Tuning a minibinder against a SPOR domain-containing protein

The target is a SPOR domain-containing protein from Thiotrichales, and its sequence may cover just one domain.

Target sequence: MKIKNHLIKIISILLMVANHQVMADAILGKIYSDPKYTHPSFRPYDLPFELPTPFTGAESVSFYAIILKSLPKCSLQDSERTKAQAYFPKNKVFYGKTGCTGDYLDDLISYTNVNSDDYDFLAVYAGANLTQAKKLAERVKRLDQFAGYNIRKMQVSYTLP

Starting minibinder: MDRKLRSMIELLKDQREQFLKQGKSEKVLELFDELLKLLKERGYKGIAEEVREVIKLAKKYKKESKDEEERAWLNLIIKVSEKILKKAES

Backbone model:
């Protein structure tokens, strides 16, 4: 009986440690929704502030983004992110320009559910669930400059080259 | 220079910089510097044996280390070096 109780306590401690790692991963998208903490793309150092360093790779939880525009590869200007960010004071505006920037660390970043081979994209973080994303999309709908918008569920990952 | 090679070099430079902000291990620093030297001078060509020695030495240092932060940095070195080795052998 007493040995069983010590084993239960040890298992509970291990579960609490594992839960802390899951919680850090689960809030990744929330941290990146605050525009003041983010660069125009997800950089390696955006990832380390949620995980211990050193790190060997990271993958976000799934989140929703609203694609604001898609342009032929390497034609999206950095200033378009800055201009778009002004319309979304509470949500990160980010871009996918893999292979198009002068920062080789951006080449470590990939996004699911986009055609990054043929297109750059500009997007706004739209939350963890579709209802939240649809609410933000109603605001986007009223902005003529983003008339071709669409909602996408995606992940971002940072992997070794 | 191949773009993926540049990205690996930039990753190693970035992680070395983060290590220097907190790390004290001359062993870890020497391994970062050896990998950077190999990649900058030779790319992936003909470095497989030297990279195997880095992996062997990093594993030895990790086994000997009682410092959890040093062990974490050595684990990074091992994982990156294994990726480099795979590219060097392909």
């Amino acid at each position: 009986m007493k040995i069983k109780n010590h084993l239960i306590k040890i298992i509970s401690i291990l579960l609490m440690v594992a839960n802390h790692q899951v919680m850090a991963d689960a809030i990744l998208g929330k941290i990146y929704s605050d525009p003041k903490y983010t660069h125009p793309s997800f950089r390696p150092y955006d990832l380390p502030f949620e995980l211990p360093t050193p790190f060997t790779g990271a993958e976000s939880v799934s989140f929703y983004a609203i694609i604001l525009k898609s342009l032929p590869k390497c034609s999206l200007q950095d200033s378009e992110r800055t201009k778009a960010q002004a319309y979304f004071p509470k949500n990160k505006v980010f871009y996918g320009k893999t292979g198009c920037t002068g920062d080789y660390l951006d080449d470590l970043i990939s996004y699911t559910n986009v055609n990054s081979d043929d297109y750059d994209f500009l997007a706004v973080y739209a939350g963890a669930n579709l209802t939240q994303a649809k609410k933000l999309a109603e605001r986007v709908k009223r902005l003529d400059q983003f008339a071709g918008y669409n909602i996408r569920k995606m992940q971002v990952s940072y992997t070794l080259p | 220079m191949d773009r993926k090679l540049r990205s690996m070099i930039e990753l190693l430079k970035d992680q070395r910089e983060q290590f220097l902000k907190q790390g004290k291990s001359e062993k870890v620093l020497e391994l970062f510097d050896e990998l950077l030297k190999l990649l900058k001078e030779r790319g992936y060509k003909g470095i497989a044996e030297e990279v195997r020695e880095v992996i062997k030495l990093a594993k030895k240092y990790k086994k000997e280390s009682k410092d959890e932060e040093e062990r974490a940095w050595l684990n990074l070195i091992i994982k990156v070096s294994e990726k480099i080795l795979k590219k060097a052998e392909s």

Every structure and outcome here is a computed view of the interface, not a laboratory measurement.

The first design changes W to K at position 73, in the binder's fourth helix. The K73 form is predicted to grip the target less tightly than the starting sequence. W73 rests against the target's P54, whereas lysine only grazes the target's Y45. The binder shifts, and its L76 also loses P54. A broad aromatic face probably suits a proline ring better than a flexible, charged chain does. The start remains the parent sequence, on which the next edit is made.

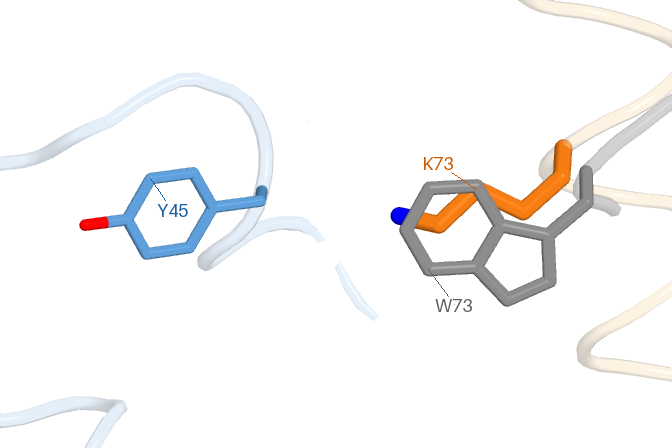
W to K at position 73 near the target's Y45, with the old side chain gray, the new one orange and target residues blue, as in all the close-ups. Here and below, any dashes link polar atoms that lie close in one sampled model; the description keeps to bonds found in a majority of the models.

One turn along that helix, the next design changes L to M at position 76. The way I read the prediction, this is a gain for binding. Leucine touches the target's P54 and F55, and methionine keeps both and adds T56 as the binder repositions. Its longer, unbranched chain may follow this target loop more easily while staying nonpolar. M76 joins the parent sequence.

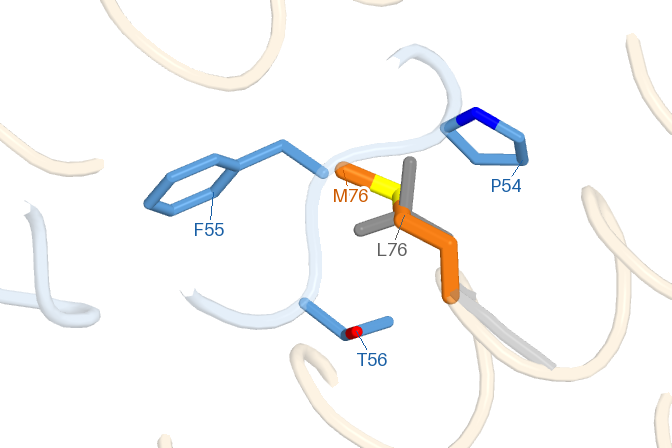
L to M at position 76 beside the target's P54, F55 and T56.

In the binder's first helix, a design changes M to F at position 8. Introducing this edit is expected to lower binding sharply. M8 lies against P161, the target's last residue, but with phenylalanine the binder has no reliably predicted placement, so there are no new contacts to interpret. The parent sequence keeps M8.

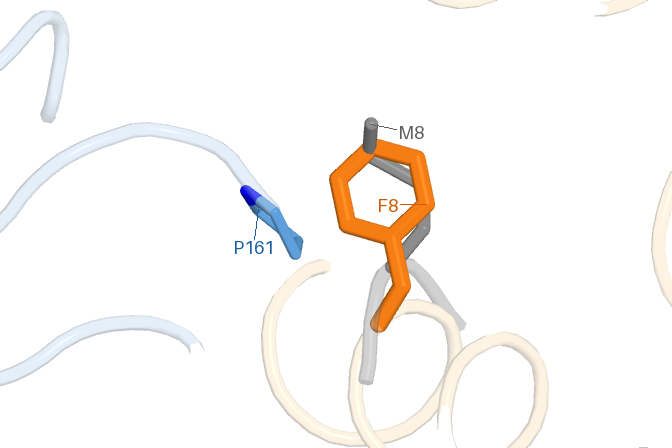
M to F at position 8 near the target's P161, with the variant laid onto the earlier pose.

The next edit is M to Y at position 76. The binder bearing it is predicted to engage the target far less tightly than the parent sequence does. Tyrosine touches the same target residues as methionine, P54, F55 and T56, so the contacts do not explain the drop. M76 stays.

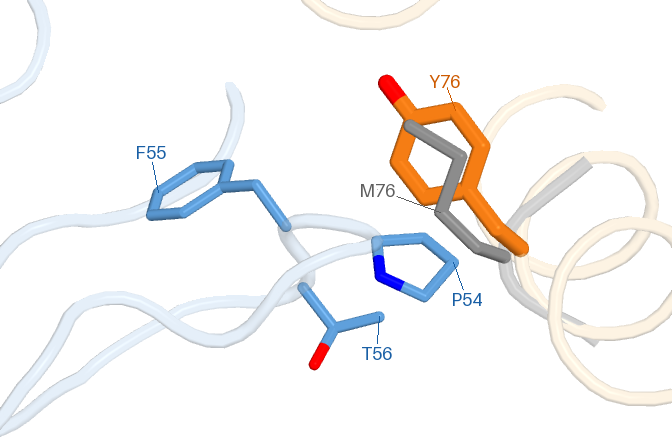
M to Y at position 76 with the target's P54, F55 and T56.

Back in the first helix, a design changes S to A at position 7. Under this edit, the predicted affinity moves upward. Serine hydrogen bonds to the target's D107 and the backbone of Y104, and also touches P161. Alanine gives up both bonds but still sits against Y104 and P161, and the binder's R3 picks up the target's G99. Those bonds may do little to repay the cost of removing water from a hydroxyl, and alanine also favors a helix more than serine does. A7 is carried forward.

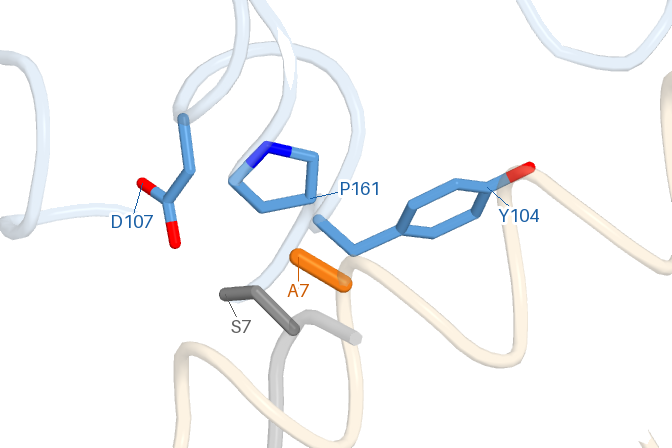
S to A at position 7 among the target's Y104, D107 and P161.

With A7 in place, a design again changes M to Y at position 76. For this binder, the edit greatly hinders predicted binding. Methionine now touches the target's P54 and T56. Tyrosine adds F55, but the binder's L11 loses its own contact with F55. This exchange hints that positions 11 and 76, though on different helices, influence each other around the same target ring. The parent sequence is unchanged.

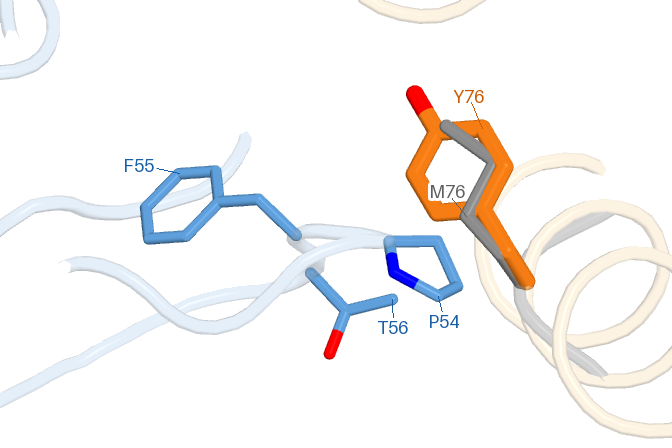
M to Y at position 76 by the target's P54, F55 and T56, with the old binder laid onto the new pose.

The same parent then receives M to F at position 8. The F8 form is predicted to grip the target far less tightly. Phenylalanine meets the target's P161 as methionine does, but the binder shifts. Its A7 leaves P161, and its R3 touches the target's G102 while losing all contact with D107, including a salt bridge. In these surroundings, the rigid ring seems to fit only by displacing the helix. M8 is retained.

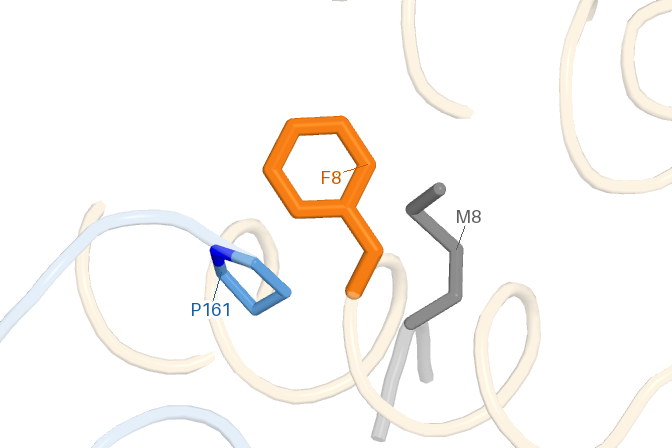
M to F at position 8 against the target's P161.

The next design makes four edits: R to G at position 3, E to V at position 10, V to W at position 80 and K to Y at position 83. As I read the model, the set is a large loss for binding. R3 touches the target's G99, hydrogen bonds to the T101 backbone and forms a salt bridge with D107, while glycine holds no lasting contact. Position 10 trades the target's Y104 for L105.

In the fourth helix, both new rings keep the contact with the target's L160. W80 adds F55, and Y83 hydrogen bonds to the backbone of L160 and P161. The binder shifts, its K4 reaching P161 and its M76 leaving T56. Losing the arginine is a plausible cause of the drop, but no edit can be singled out, and none is kept.

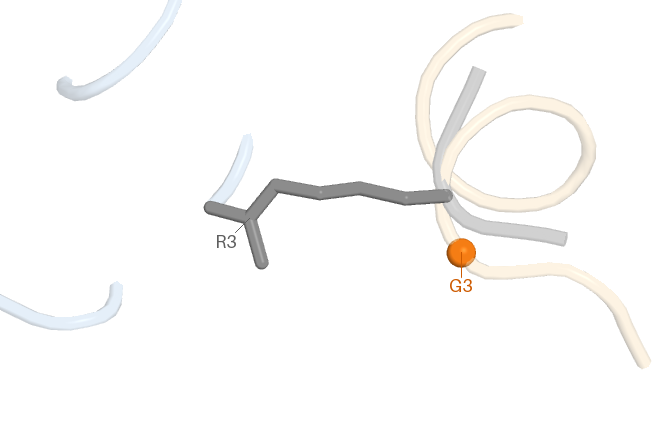
R to G at position 3, with no target residue close enough to draw.

A single edit follows, R to E at position 3. Introducing it is predicted to lower binding. The arginine's contacts with the target's G99, T101 and D107 disappear, and glutamate puts a negative charge near the negative D107. Repulsion in place of attraction probably outweighs a new contact between the binder's L11 and the target's P161. R3 stays.

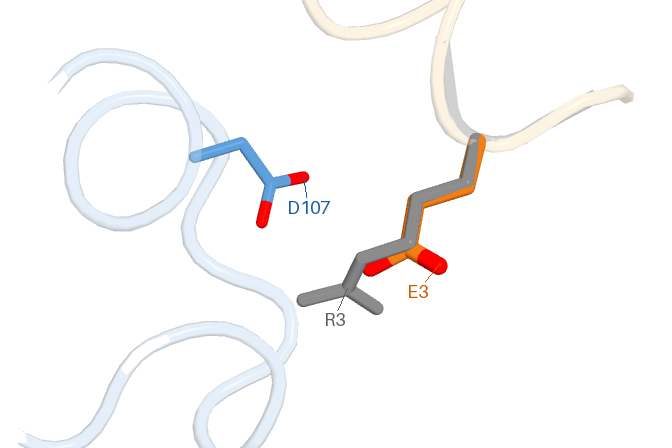
R to E at position 3 near the target's D107.

Farther along the first helix, a design changes Q to Y at position 18. The binder bearing Y18 is expected to engage the target less tightly than the parent sequence does. Both side chains lie against the target's T53, so the ring finds no new partner, and the contacts give no clear reason for the loss. Q18 is retained.

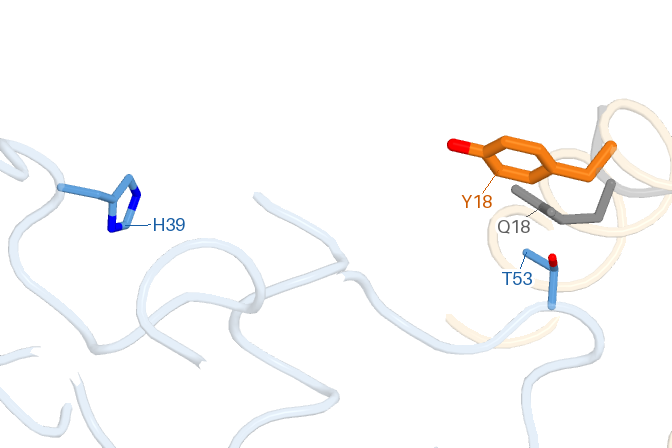
Q to Y at position 18 with the target's H39 and T53.

The next edit is E to P at position 10. Under it, the computed affinity moves downward. Glutamate rests on the target's Y104, while proline has no persistent partner. The binder's L11 gains the target's P161, but its R3 loses G99. Proline lacks the backbone NH that a helix needs for hydrogen bonding, so it may distort this stretch as well as removing a contact. The parent sequence keeps E10.

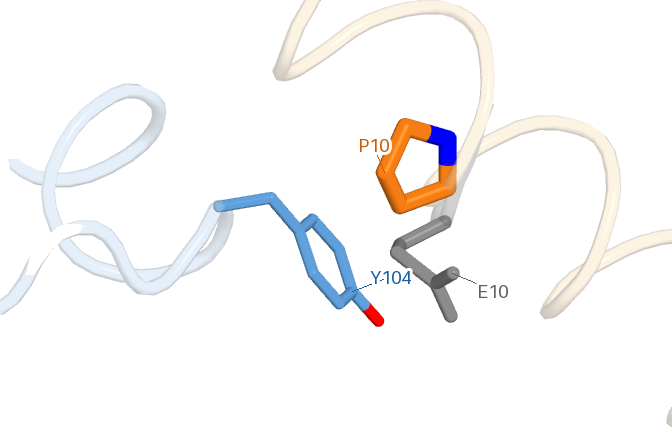
E to P at position 10 beside the target's Y104.

Another design combines R to L at position 6, M to F at position 8, L to H at position 11 and M to Y at position 76. For this binder, the combination helps predicted binding. R6 has no regular partner in the parent sequence, whereas leucine settles on the target's Y104. F8 keeps the target's P161 and adds L160, and Y76 adds F55 to P54 and T56.

L11 makes nonpolar contacts with the target's F55 and L108. Histidine leaves L108, lies against F55, Y158 and L160, and hydrogen bonds to both Y158 and the F55 backbone. Elsewhere, the binder's K4 gains P161, A7 moves from P161 to L108, and A72 loses P54.

F8 and Y76 each lower predicted binding sharply on their own in this same parent, so context matters. Perhaps histidine, with a ring that can both pack and hydrogen bond, reorganizes the area so that the larger neighbors fit. Neither H11 nor L6 is tested alone, however, so the credit belongs to the set. All four edits enter the parent sequence.

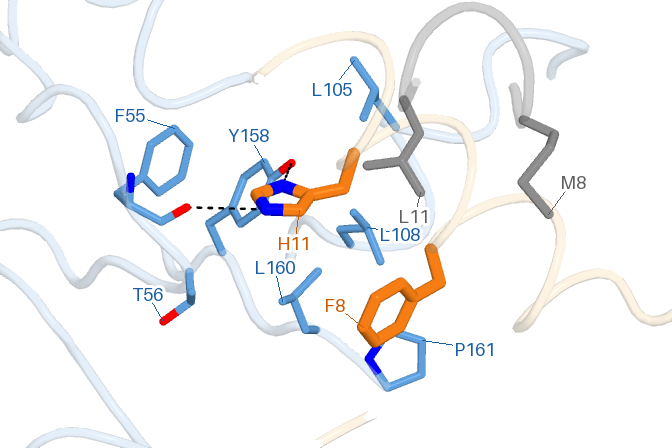
L to H at position 11 and M to F at position 8 among the target's F55, T56, L105, L108, Y158, L160 and P161.

On this new parent, a design changes A to L at position 7. The L7 form is predicted to grip the target far less tightly. Leucine keeps alanine's contacts with the target's Y104 and L108 and adds D107 and P161. Yet the binder's R3 loses G99, Y104 and its hydrogen bond to the T101 backbone. The larger side chain probably props the helix away from the target, so its extra contacts come at a neighbor's expense. A7 stays.

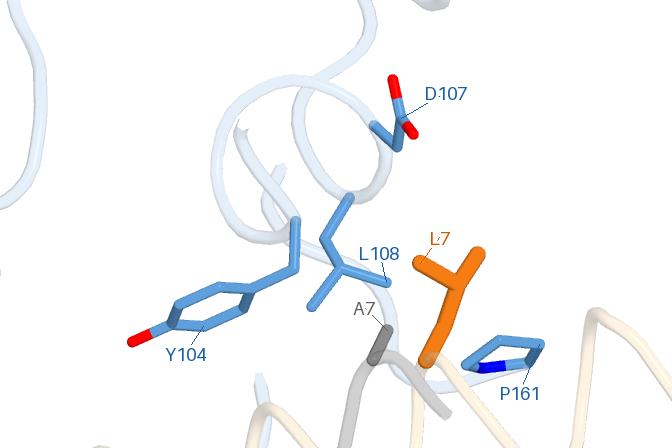
A to L at position 7 among the target's Y104, D107, L108 and P161.

The next edit is R to Y at position 3. My reading of the prediction is a large loss for binding. Tyrosine still touches the target's Y104 and D107 and hydrogen bonds to D107, but it gives up G99, the T101 backbone bond and the salt bridge. A neutral hydroxyl appears to be a poor substitute for arginine's charged tip, which can donate several hydrogen bonds. R3 is retained.

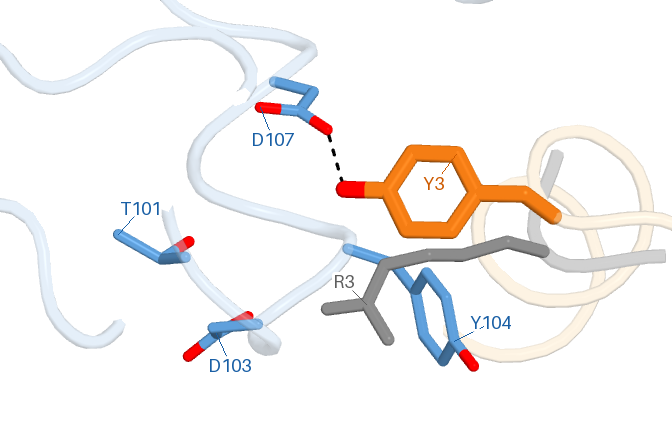
R to Y at position 3 with the target's T101, D103, Y104 and D107.

A design then combines K to H at position 4, L to V at position 6, E to D at position 10 and K to E at position 87. Introducing these edits is expected to lower binding sharply. H4 and V6 preserve the contacts with the target's P161 and Y104, respectively. The shorter D10 keeps the target's L105 but loses Y104 and sits near the like-charged D103. In the fourth helix, E87 loses lysine's hydrogen bond to the P161 backbone, a bond that glutamate's side chain cannot normally donate. The binder's R3 also packs less closely against D107, and its D14 leaves L105. Unfavorable charges may contribute, but the effects cannot be separated. The parent sequence stands.

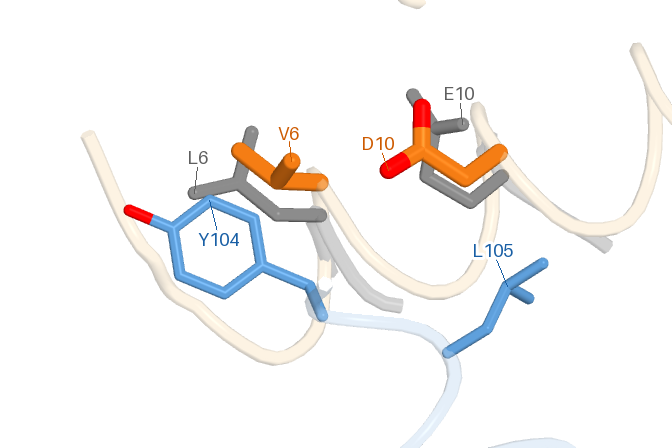
E to D at position 10 and L to V at position 6 near the target's Y104 and L105.

The next design changes R to E at position 3, this time in the parent carrying H11. The binder bearing E3 is predicted to engage the target far less tightly than the parent sequence does. Arginine's contacts with the target's G99, T101, Y104 and D107 all go, leaving two negative charges close together at D107. The same explanation seems to hold in both backgrounds, and R3 stays.

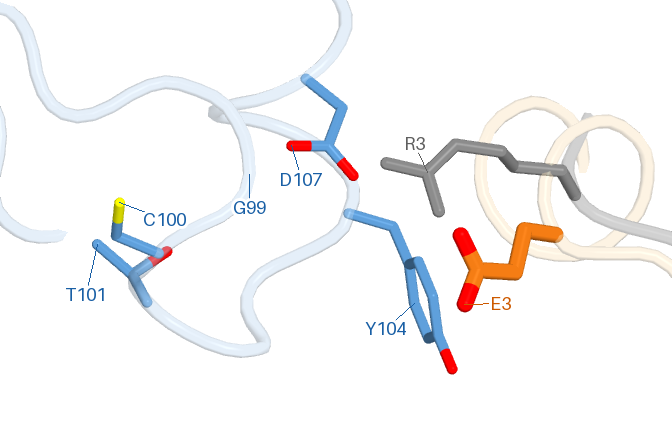
R to E at position 3 with the target's G99, C100, T101, Y104 and D107.

The best design overall is therefore the current parent sequence. It differs from the start by R to L at position 6, S to A at position 7, M to F at position 8, L to H at position 11 and L to Y at position 76. It is predicted to bind far better than the start, with a confidently modelled interface.

Final sequence: MDRKLLAFIEHLKDQREQFLKQGKSEKVLELFDELLKLLKERGYKGIAEEVREVIKLAKKYKKESKDEEERAWLNYIIKVSEKILKKAES

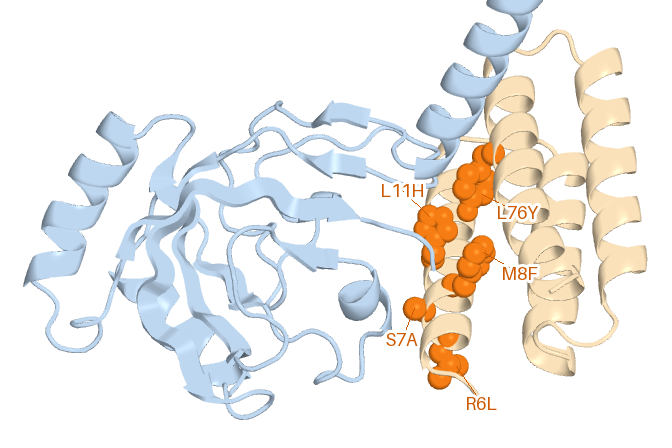
The whole final complex, with the target pale blue, the binder pale orange and the side chains that differ from the start as orange spheres.

For this target, the predictions favor a first helix anchored by arginine at binder position 3, where it pairs with the target's D107 and reaches the T101 backbone. Position 7 does best with small, nonpolar alanine against the target's Y104 and L108, ahead of serine or leucine. The binder's L6 and E10 cover Y104, and its E10 and D14 meet L105. In the fourth helix, tryptophan is preferred to lysine at position 73, against the target's P54.

Between those regions, the predictions favor binder residues H11, F8 and Y76, introduced together with L6. The histidine hydrogen bonds to the target's Y158 and F55 backbone, while F8 covers L160 and P161 and Y76 covers P54 through T56. With R6 and L11 in place, methionine is preferred to either ring added singly. The binder's Q15 also bonds to the F55 backbone, and its K4, K83 and K87 meet the target's last two residues, though these roles are not tested individually.

The predictions argue against negative charge near the target's D107 and possibly D103, against bulk at binder position 7, proline at position 10 and tyrosine at position 18. They also caution against judging an edit by the contacts it adds without checking what its neighbors lose.